# Swapping residues in a minibinder for a DUF2730 family protein

The target is a DUF2730 family protein from Ideonella dechloratans.

Target sequence: MQLNDLLPWFNPGLAVASAIYTWVATRDKDNSQHIKAVEEAMTKRLAEHASQLAEHNLRLEHVQTVQAHMPTHKDVSDLRTELAALRTQQAATGQDVKVIRDSVDSLREYLMRKD

Starting binder: SGLEAMLASAKEQIKQFREQIKNVKKSEKSLKDDDSEDAKALKKSLKKIREIAEDNLDLVEDLADVLEEAI

Predicted starting complex, target first:
């Protein structure tokens, strides 16, 4: 596992929040460019989440394969370590999804208020 | 089309989380009758993964609902 793999999940929520703030603060100018930037950022993060989920499902299939072949104590310890890493990665994805959901809600409210 | 692309991605994630939950439940069931300490520990770890996947599924379903209303 690379430490750099953890840094992107620390930044995605901030990036989305920053884009939303910029969009609101500059709404008297060209809103189409800022809305496009927010949509592109959220779309990219969701695509990354979908790719991560597919990888996580393959790793979980491996867990099932090891379970079926009479795992040693070391094998169980290694599986638990991998499951803990998956759990952490998925919890981070969940927080990012929550931020994206709240961001879409804010966009919808802005558009409704503006008529 | 940006919101529609996001909705398509959310629907794919819902499918993937449902598959993940199904597969983890199978793994938990395969350990049901194994009383060894290693099996108990692994079941606990699998349960934690399933619980997070269930929480994430709920979040992505909420996101899909909000996206549909925005479209």
């Amino acid at each position: 596992m690379q430490l750099n793999d953890l840094l992107p999940w620390f930044n995605p929520g901030l990036a989305v929040a920053s884009a939303i703030y910029t969009w609101v603060a500059t709404r008297d100018k060209d809103n189409s460019q800022h809305i496009k930037a927010v949509e592109e950022a959220m779309t990219k993060r969701l695509a990354e989440h979908a790719s991560q989920l597919a990888e996580h499902n393959l790793r979980l299939e491996h867990v099932q394969t090891v379970q079926a072949h009479m795992p040693t104590h070391k094998d169980v310890s290694d599986l638990r370590t991998e499951l803990a890493a998956l759990r952490t990665q998925q919890a981070a994805t969940g927080q990012d999804v929550k931020v994206i959901r709240d961001s879409v809600d804010s966009l919808r409210e802005y558009l409704m208020r503006k008529d | 089309s940006g919101l529609e692309a996001m909705l398509a991605s959310a629907k794919e994630q819902i499918k993937q989380f449902r598959e993940q939950i199904k597969n983890v439940k199978k793994s938990e069931k395969s350990l049901k009758d194994d009383d060894s300490e290693d099996a108990k520990a692994l079941k606990k770890s699998l349960k934690k993964i399933r619980e997070i996947a269930e929480d994430n599924l709920d979040l992505v379903e909420d996101l899909a609902d909000v996206l549909e209303e925005a479209i």

All structures and changes in binding described here come from computation, not experiment.

## Q20N

Problem: How does shortening Gln20, in the binder's first helix, affect the starting design?

Solution: Predicted binding is greatly reduced. Gln20 hydrogen-bonds to the target's Asn57 and Gln90 and rests against its Leu60, whereas the variant cannot be placed reliably. Asparagine keeps the amide but is one carbon shorter, so reach probably matters.

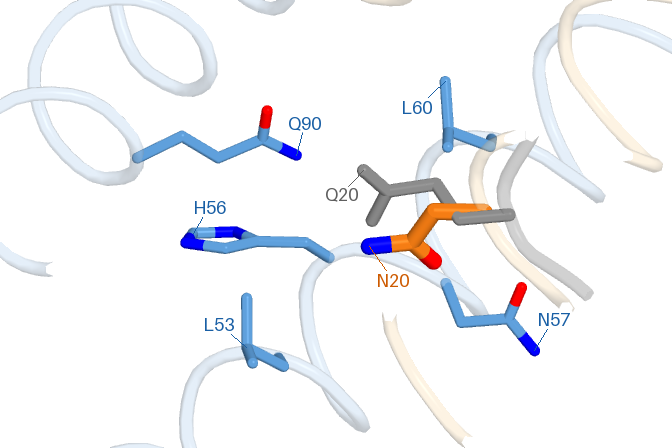
Q20N near target Asn57, Leu60 and Gln90, with the old side chain gray, the new one orange and target residues blue. Dashes in these pictures mark polar contacts in a single prediction; the text counts only contacts that most of the models share.

## Q13H/K48Y

Problem: What happens with an aromatic ring added to each helix?

Solution: The variant scores far below the starting design. His13 keeps Gln13's contacts with target His49, Ala50 and Leu53 but loses its hydrogen bond to the target's Leu46 backbone. Tyr48 lies against target Arg87 without lysine's repelling charge. Binder Gln20 also loses its bond to target Asn57. Neither swap can be blamed individually.

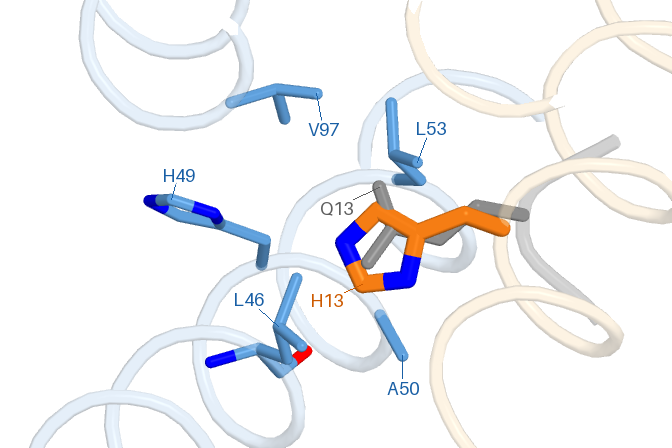
Q13H beside target Leu46, His49, Ala50 and Leu53.

## S9A

Problem: Can Ser9, in the first helix, do without its hydroxyl?

Solution: The swap is predicted to be damaging. Serine hydrogen-bonds to the backbone of target Leu46, while alanine only touches that residue. The missing bond may explain the loss in this design.

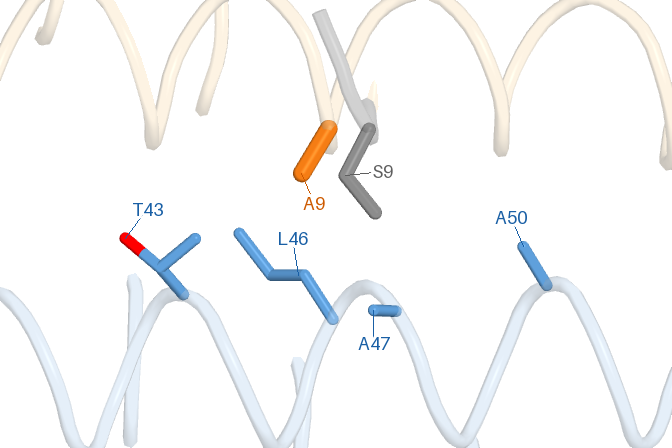
S9A beside target Thr43 and Leu46.

## M6Q/Q13K

Problem: How does the first helix fare with glutamine at 6 and lysine at 13?

Solution: It underperforms badly in silico, with no dependable binding arrangement. Binder Met6 had nestled against target Met42, Thr43 and Leu46, and binder Gln13 against His49, Ala50 and Leu53. An amide and a charge may suit these largely nonpolar patches poorly, though their effects cannot be separated.

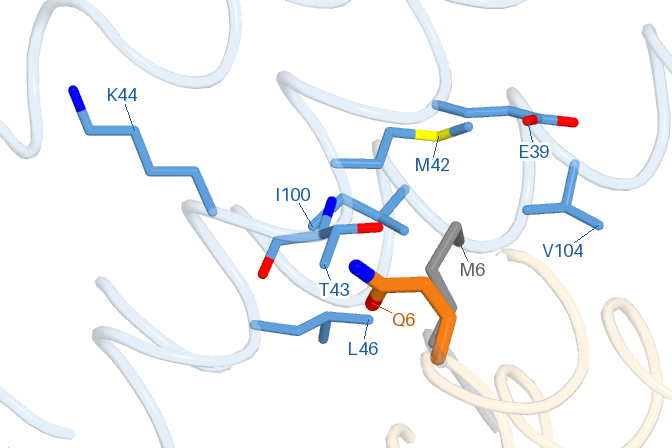
M6Q, laid onto the earlier design's pose, near target Met42, Thr43 and Leu46.

## Q13L/N23L

Problem: What if leucine replaces both these amides in the first helix?

Solution: Predicted binding is improved, making this the best design so far, and both swaps are carried forward. Leu13 gives up a hydrogen bond but still meets target His49, Ala50 and Leu53. Asn23 had no consistent partner, whereas Leu23 touches target Asn57 and Glu61, and its backbone bonds to Gln64.

Extra nonpolar contact may help, but neither swap is isolated. Binder Ser9 loses its hydrogen bond here too, so that bond is not always needed.

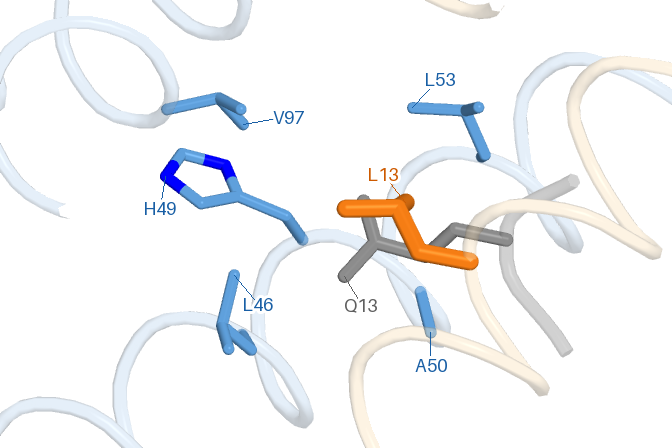
Q13L beside target His49, Ala50 and Leu53.

## L59W

Problem: What does tryptophan do at position 59, in the second helix?

Solution: Predicted binding is essentially unchanged, and leucine stays. Leu59 touches target Gly94 and Lys98, while the larger ring lies against Lys98 and Arg101. It seems to trade one contact for another.

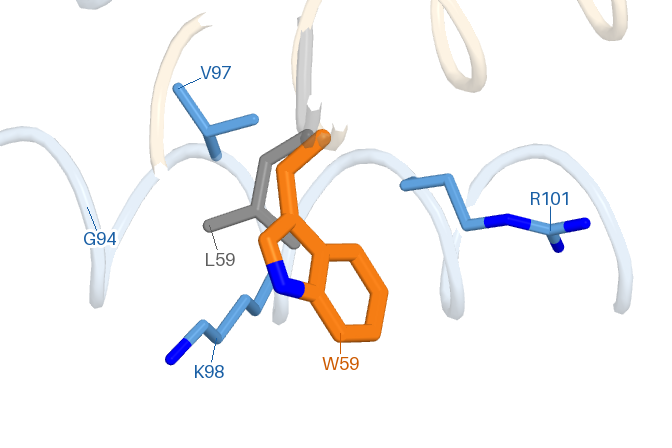
L59W near target Gly94, Lys98 and Arg101.

## K48D/A70P

Problem: How does the second helix take a charge reversal and a proline near its end?

Solution: The pair is predicted to be tolerated, without gain, and is not kept. Asp48 removes the like-charge pairing with target Arg87 but hardly reaches it. Pro70 loses most of alanine's contact with target Arg108. Reduced repulsion and lost contact may cancel, or both may matter little.

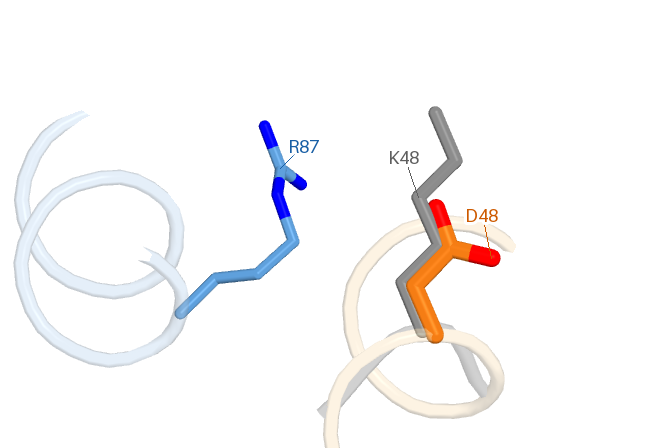
K48D beside target Arg87.

## A10Y

Problem: What follows when Ala10, in the first helix, becomes tyrosine?

Solution: The variant scores far below the best design so far. Ala10 only grazes target Leu46, and with tyrosine no trustworthy complex emerges. A light contact need not mean spare room, and the ring may crowd the helices.

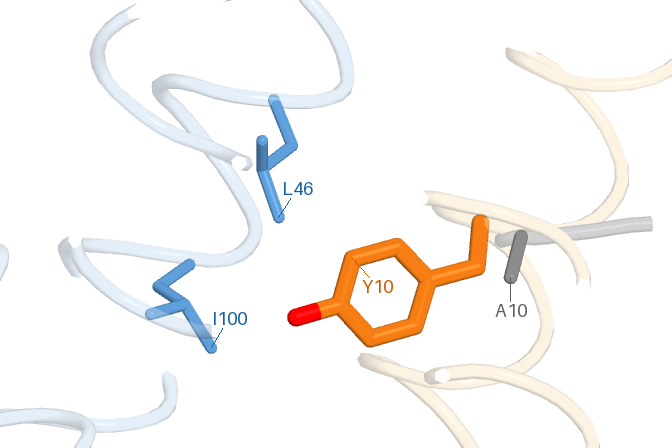
A10Y near target Leu46 and Ile100.

## L59R/L63F

Problem: What comes of exchanging two second-helix leucines for arginine and phenylalanine?

Solution: The variant scores level with the best design so far and is set aside. Arg59 bonds to the backbone of target Gly94 and touches Val97 instead of Lys98. Phe63 retains target Leu46, Ile100 and Arg101 but exchanges Val104 for Val97, apparently preserving the hydrophobic fit.

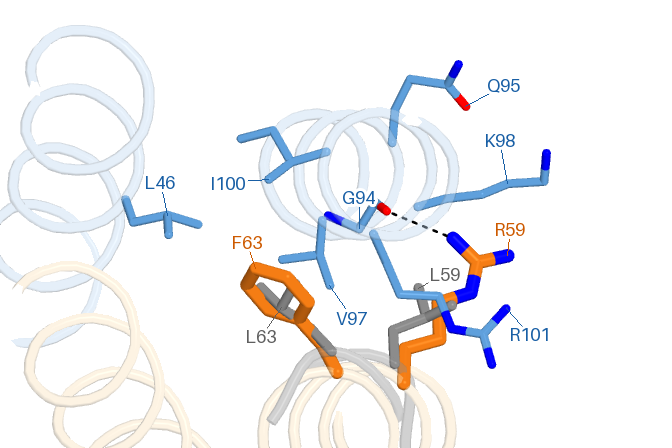
L59R/L63F among target Leu46, Gly94, Val97, Ile100 and Arg101.

## E69P

Problem: How does proline behave at position 69, near the binder's C-terminus?

Solution: Predicted binding is reduced. In this background Glu69 makes little contact with target Arg108, and the same holds for Pro69, but neighboring binder Ala70 loses its contact with that arginine. Proline lacks a backbone NH and may distort the last helical turn.

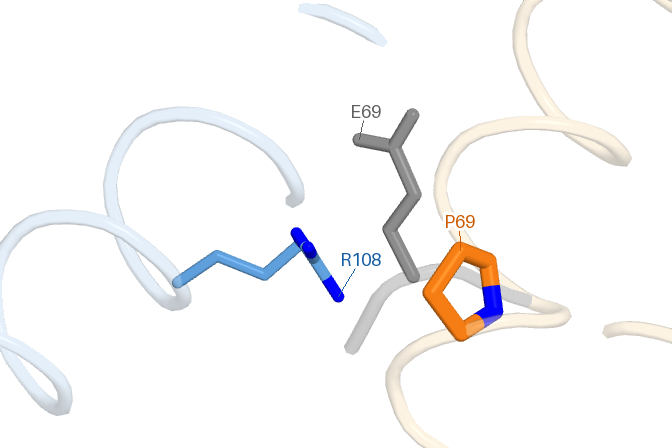
E69P near target Arg108.

## D62A

Problem: What is the effect of removing the charge at Asp62, in the second helix?

Solution: Predicted binding holds about steady, and aspartate stays. Asp62 forms a salt bridge with target Arg101, which alanine scarcely touches. The bridge may contribute little, as is common where water competes for the charges.

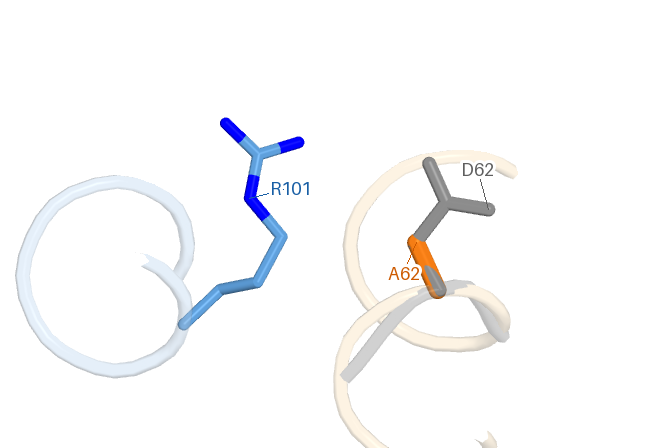
D62A beside target Arg101.

## M6N

Problem: Can asparagine stand in for Met6, early in the first helix?

Solution: The swap is predicted to be severely damaging. Met6 touches target Glu39, Met42 and Val104. Asn6 keeps Met42 and hydrogen-bonds to Thr43 and the Glu39 backbone, but no longer reaches Val104. These bonds seem a poor substitute for a long nonpolar side chain, consistent with M6Q/Q13K.

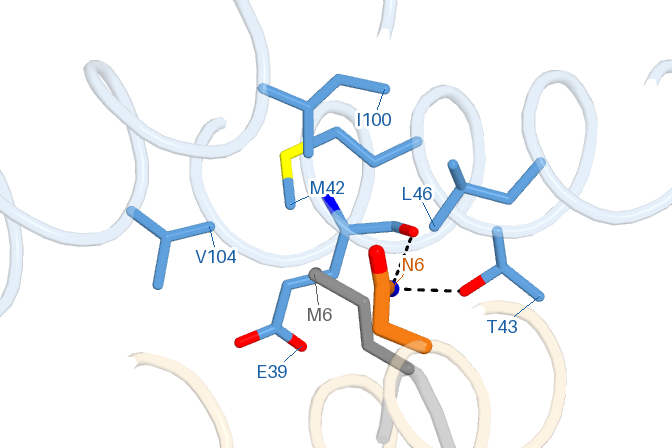
M6N among target Glu39, Met42, Thr43 and Val104.

## V66M

Problem: What does methionine bring to position 66, late in the second helix?

Solution: Predicted binding barely changes, so the swap is dropped. Met66 adds target Arg101 to valine's contacts with Val104 and Asp105. However, binder Ala70 loses touch with target Arg108, which may offset the addition.

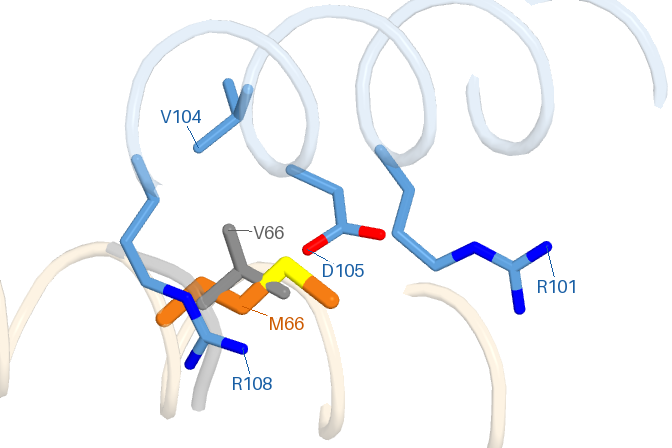
V66M near target Arg101, Val104 and Asp105.

## G2Y/S9W

Problem: What happens when two small first-helix residues become large aromatics?

Solution: The variant underperforms heavily in silico. Gly2 only skims the target, whereas Tyr2 meets its Glu39 and Glu40. Trp9 extends serine's contact with target Leu46 to Ala47 and Ala50. Binder Met6 loses its backbone bond to target Thr43, so the bulk may disturb the helix's seating, but either swap could be responsible.

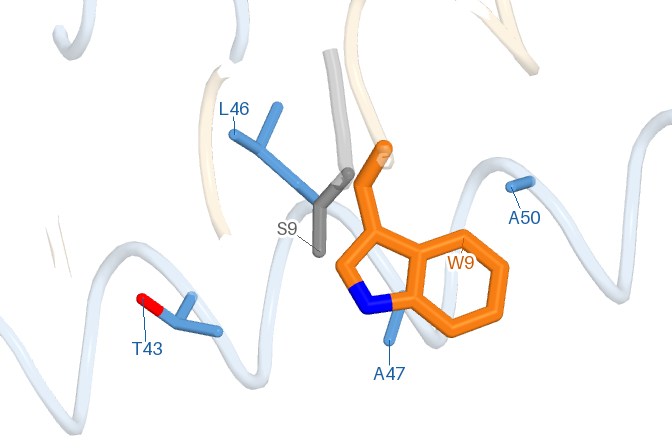
S9W beside target Leu46, Ala47 and Ala50.

## L23A/L63I

Problem: How does the binder fare with alanine at 23 and isoleucine at 63, one in each helix?

Solution: The pair is predicted to be tolerated but brings no advantage, and both leucines stay. Ala23 loses target Asn57 and Glu61 while keeping its backbone bond to Gln64. Ile63 retains target Ile100 and Arg101 but loses Leu46 and Val104. This hints that Leu23's side chain is not essential to the earlier gain.

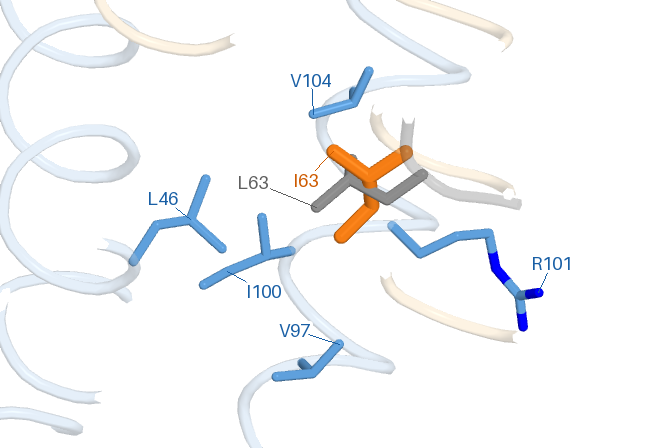
L63I near target Leu46, Ile100, Arg101 and Val104.

## V66I

Problem: What does one extra carbon do at position 66?

Solution: The swap is predicted to be advantageous and joins the best design so far. Valine touches target Val104 and Asp105, while isoleucine meets Arg101, Asp105 and Arg108, probably using the arginines' hydrocarbon stems. Since methionine gave no gain, a branched shape may matter more than length.

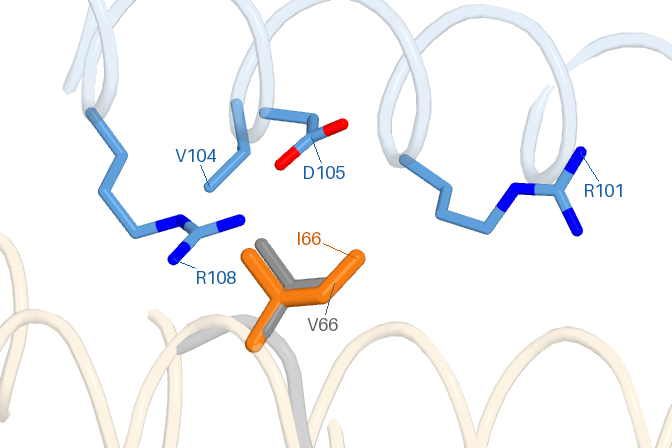
V66I among target Arg101, Val104, Asp105 and Arg108.

## N56T

Problem: Can threonine replace Asn56, midway along the second helix?

Solution: The variant scores below the best design so far. Asn56 hydrogen-bonds to the backbone of target Gln90, whereas Thr56 merely brushes Thr93, Gly94 and Val97. Its hydroxyl probably cannot reach as far as the amide.

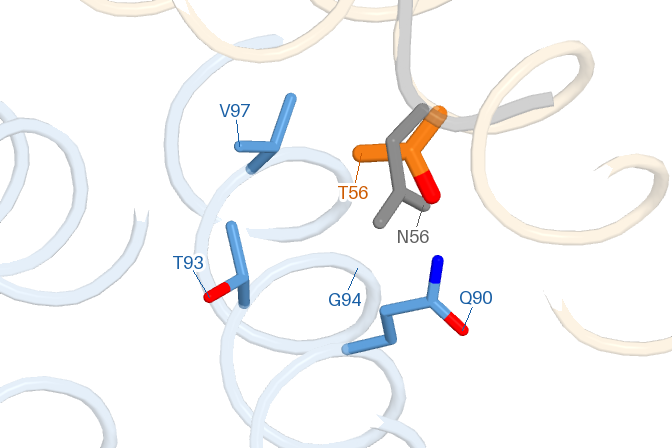
N56T near target Gln90, Thr93, Gly94 and Val97.

## L46H

Problem: What if the binder's Leu46, in the second helix, becomes histidine?

Solution: Predicted binding is greatly improved, and His46 is carried forward. Leucine touches target Leu83. Histidine keeps that contact and also lies against target Gln67, hydrogen-bonding to it. Binder Leu42 gains contact with Gln67 as binder Ser27 and Leu31 lose theirs. The ring seems suited to a site with both a nonpolar and a polar neighbor.

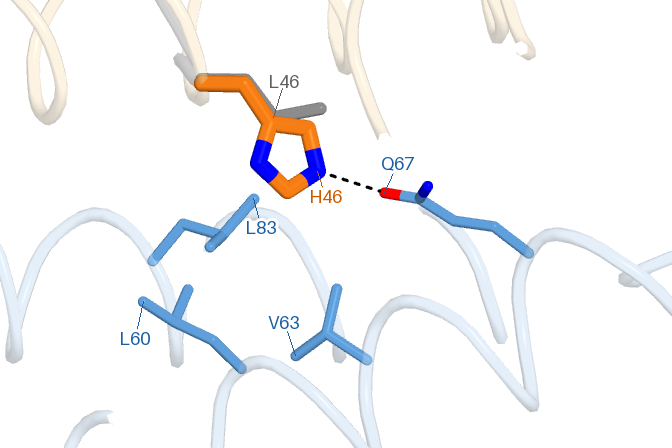
L46H beside target Gln67 and Leu83.

## A10Y/D38Y

Problem: What results from placing a tyrosine in each helix?

Solution: The variant scores far below the best design so far. Tyr10 presses against target Leu46, which alanine only grazed. Tyr38 keeps aspartate's contact with target Val76 but loses the hydrogen bond to His73. A10Y alone was very damaging in an earlier prediction and could account for this, leaving the effect of D38Y uncertain.

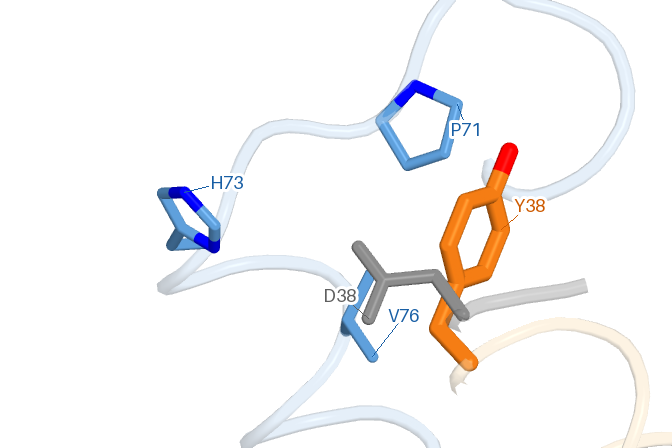
D38Y near target His73 and Val76.

## The overall best design

The best design carries Q13L/N23L/L46H/V66I. It far outperforms the starting binder in silico, and its interface is predicted with confidence.

Final binder: SGLEAMLASAKELIKQFREQIKLVKKSEKSLKDDDSEDAKALKKSHKKIREIAEDNLDLVEDLADILEEAI

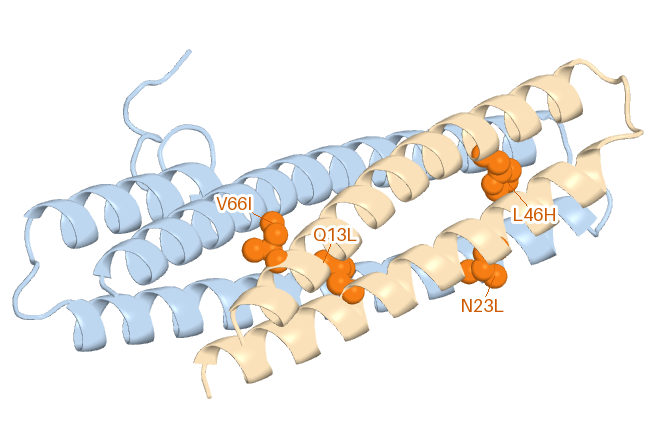
The whole final complex, with the target pale blue, the binder pale orange and side chains that differ from the start as orange spheres.

## What this target wants from a binder

On the binder's first helix, the predictions favor a long nonpolar side chain at 6, against target Met42, Leu46 and Val104, and small residues at 9 and 10, with serine preferred to alanine at 9. Leucine suits 13, beside target Ala50 and Leu53, though it was only introduced together with Leu23. Position 20 favors glutamine's reach toward target Asn57.

On the second helix, they favor histidine at 46, between target Gln67 and Leu83, asparagine at 56 for the target's Gln90 backbone, and isoleucine at 66, between target Arg101 and Arg108. Position 63 accepts each hydrophobic residue tried, albeit in paired swaps, and positions 59 and 62 appear forgiving.

The predictions argue against polar amides at 6, tyrosine at 10, shorter side chains at 20 and 56, proline at 69, and large aromatics at 2 and 9 together. Added contacts alone do not promise better predicted binding: the side chain's size and chemistry must suit the site.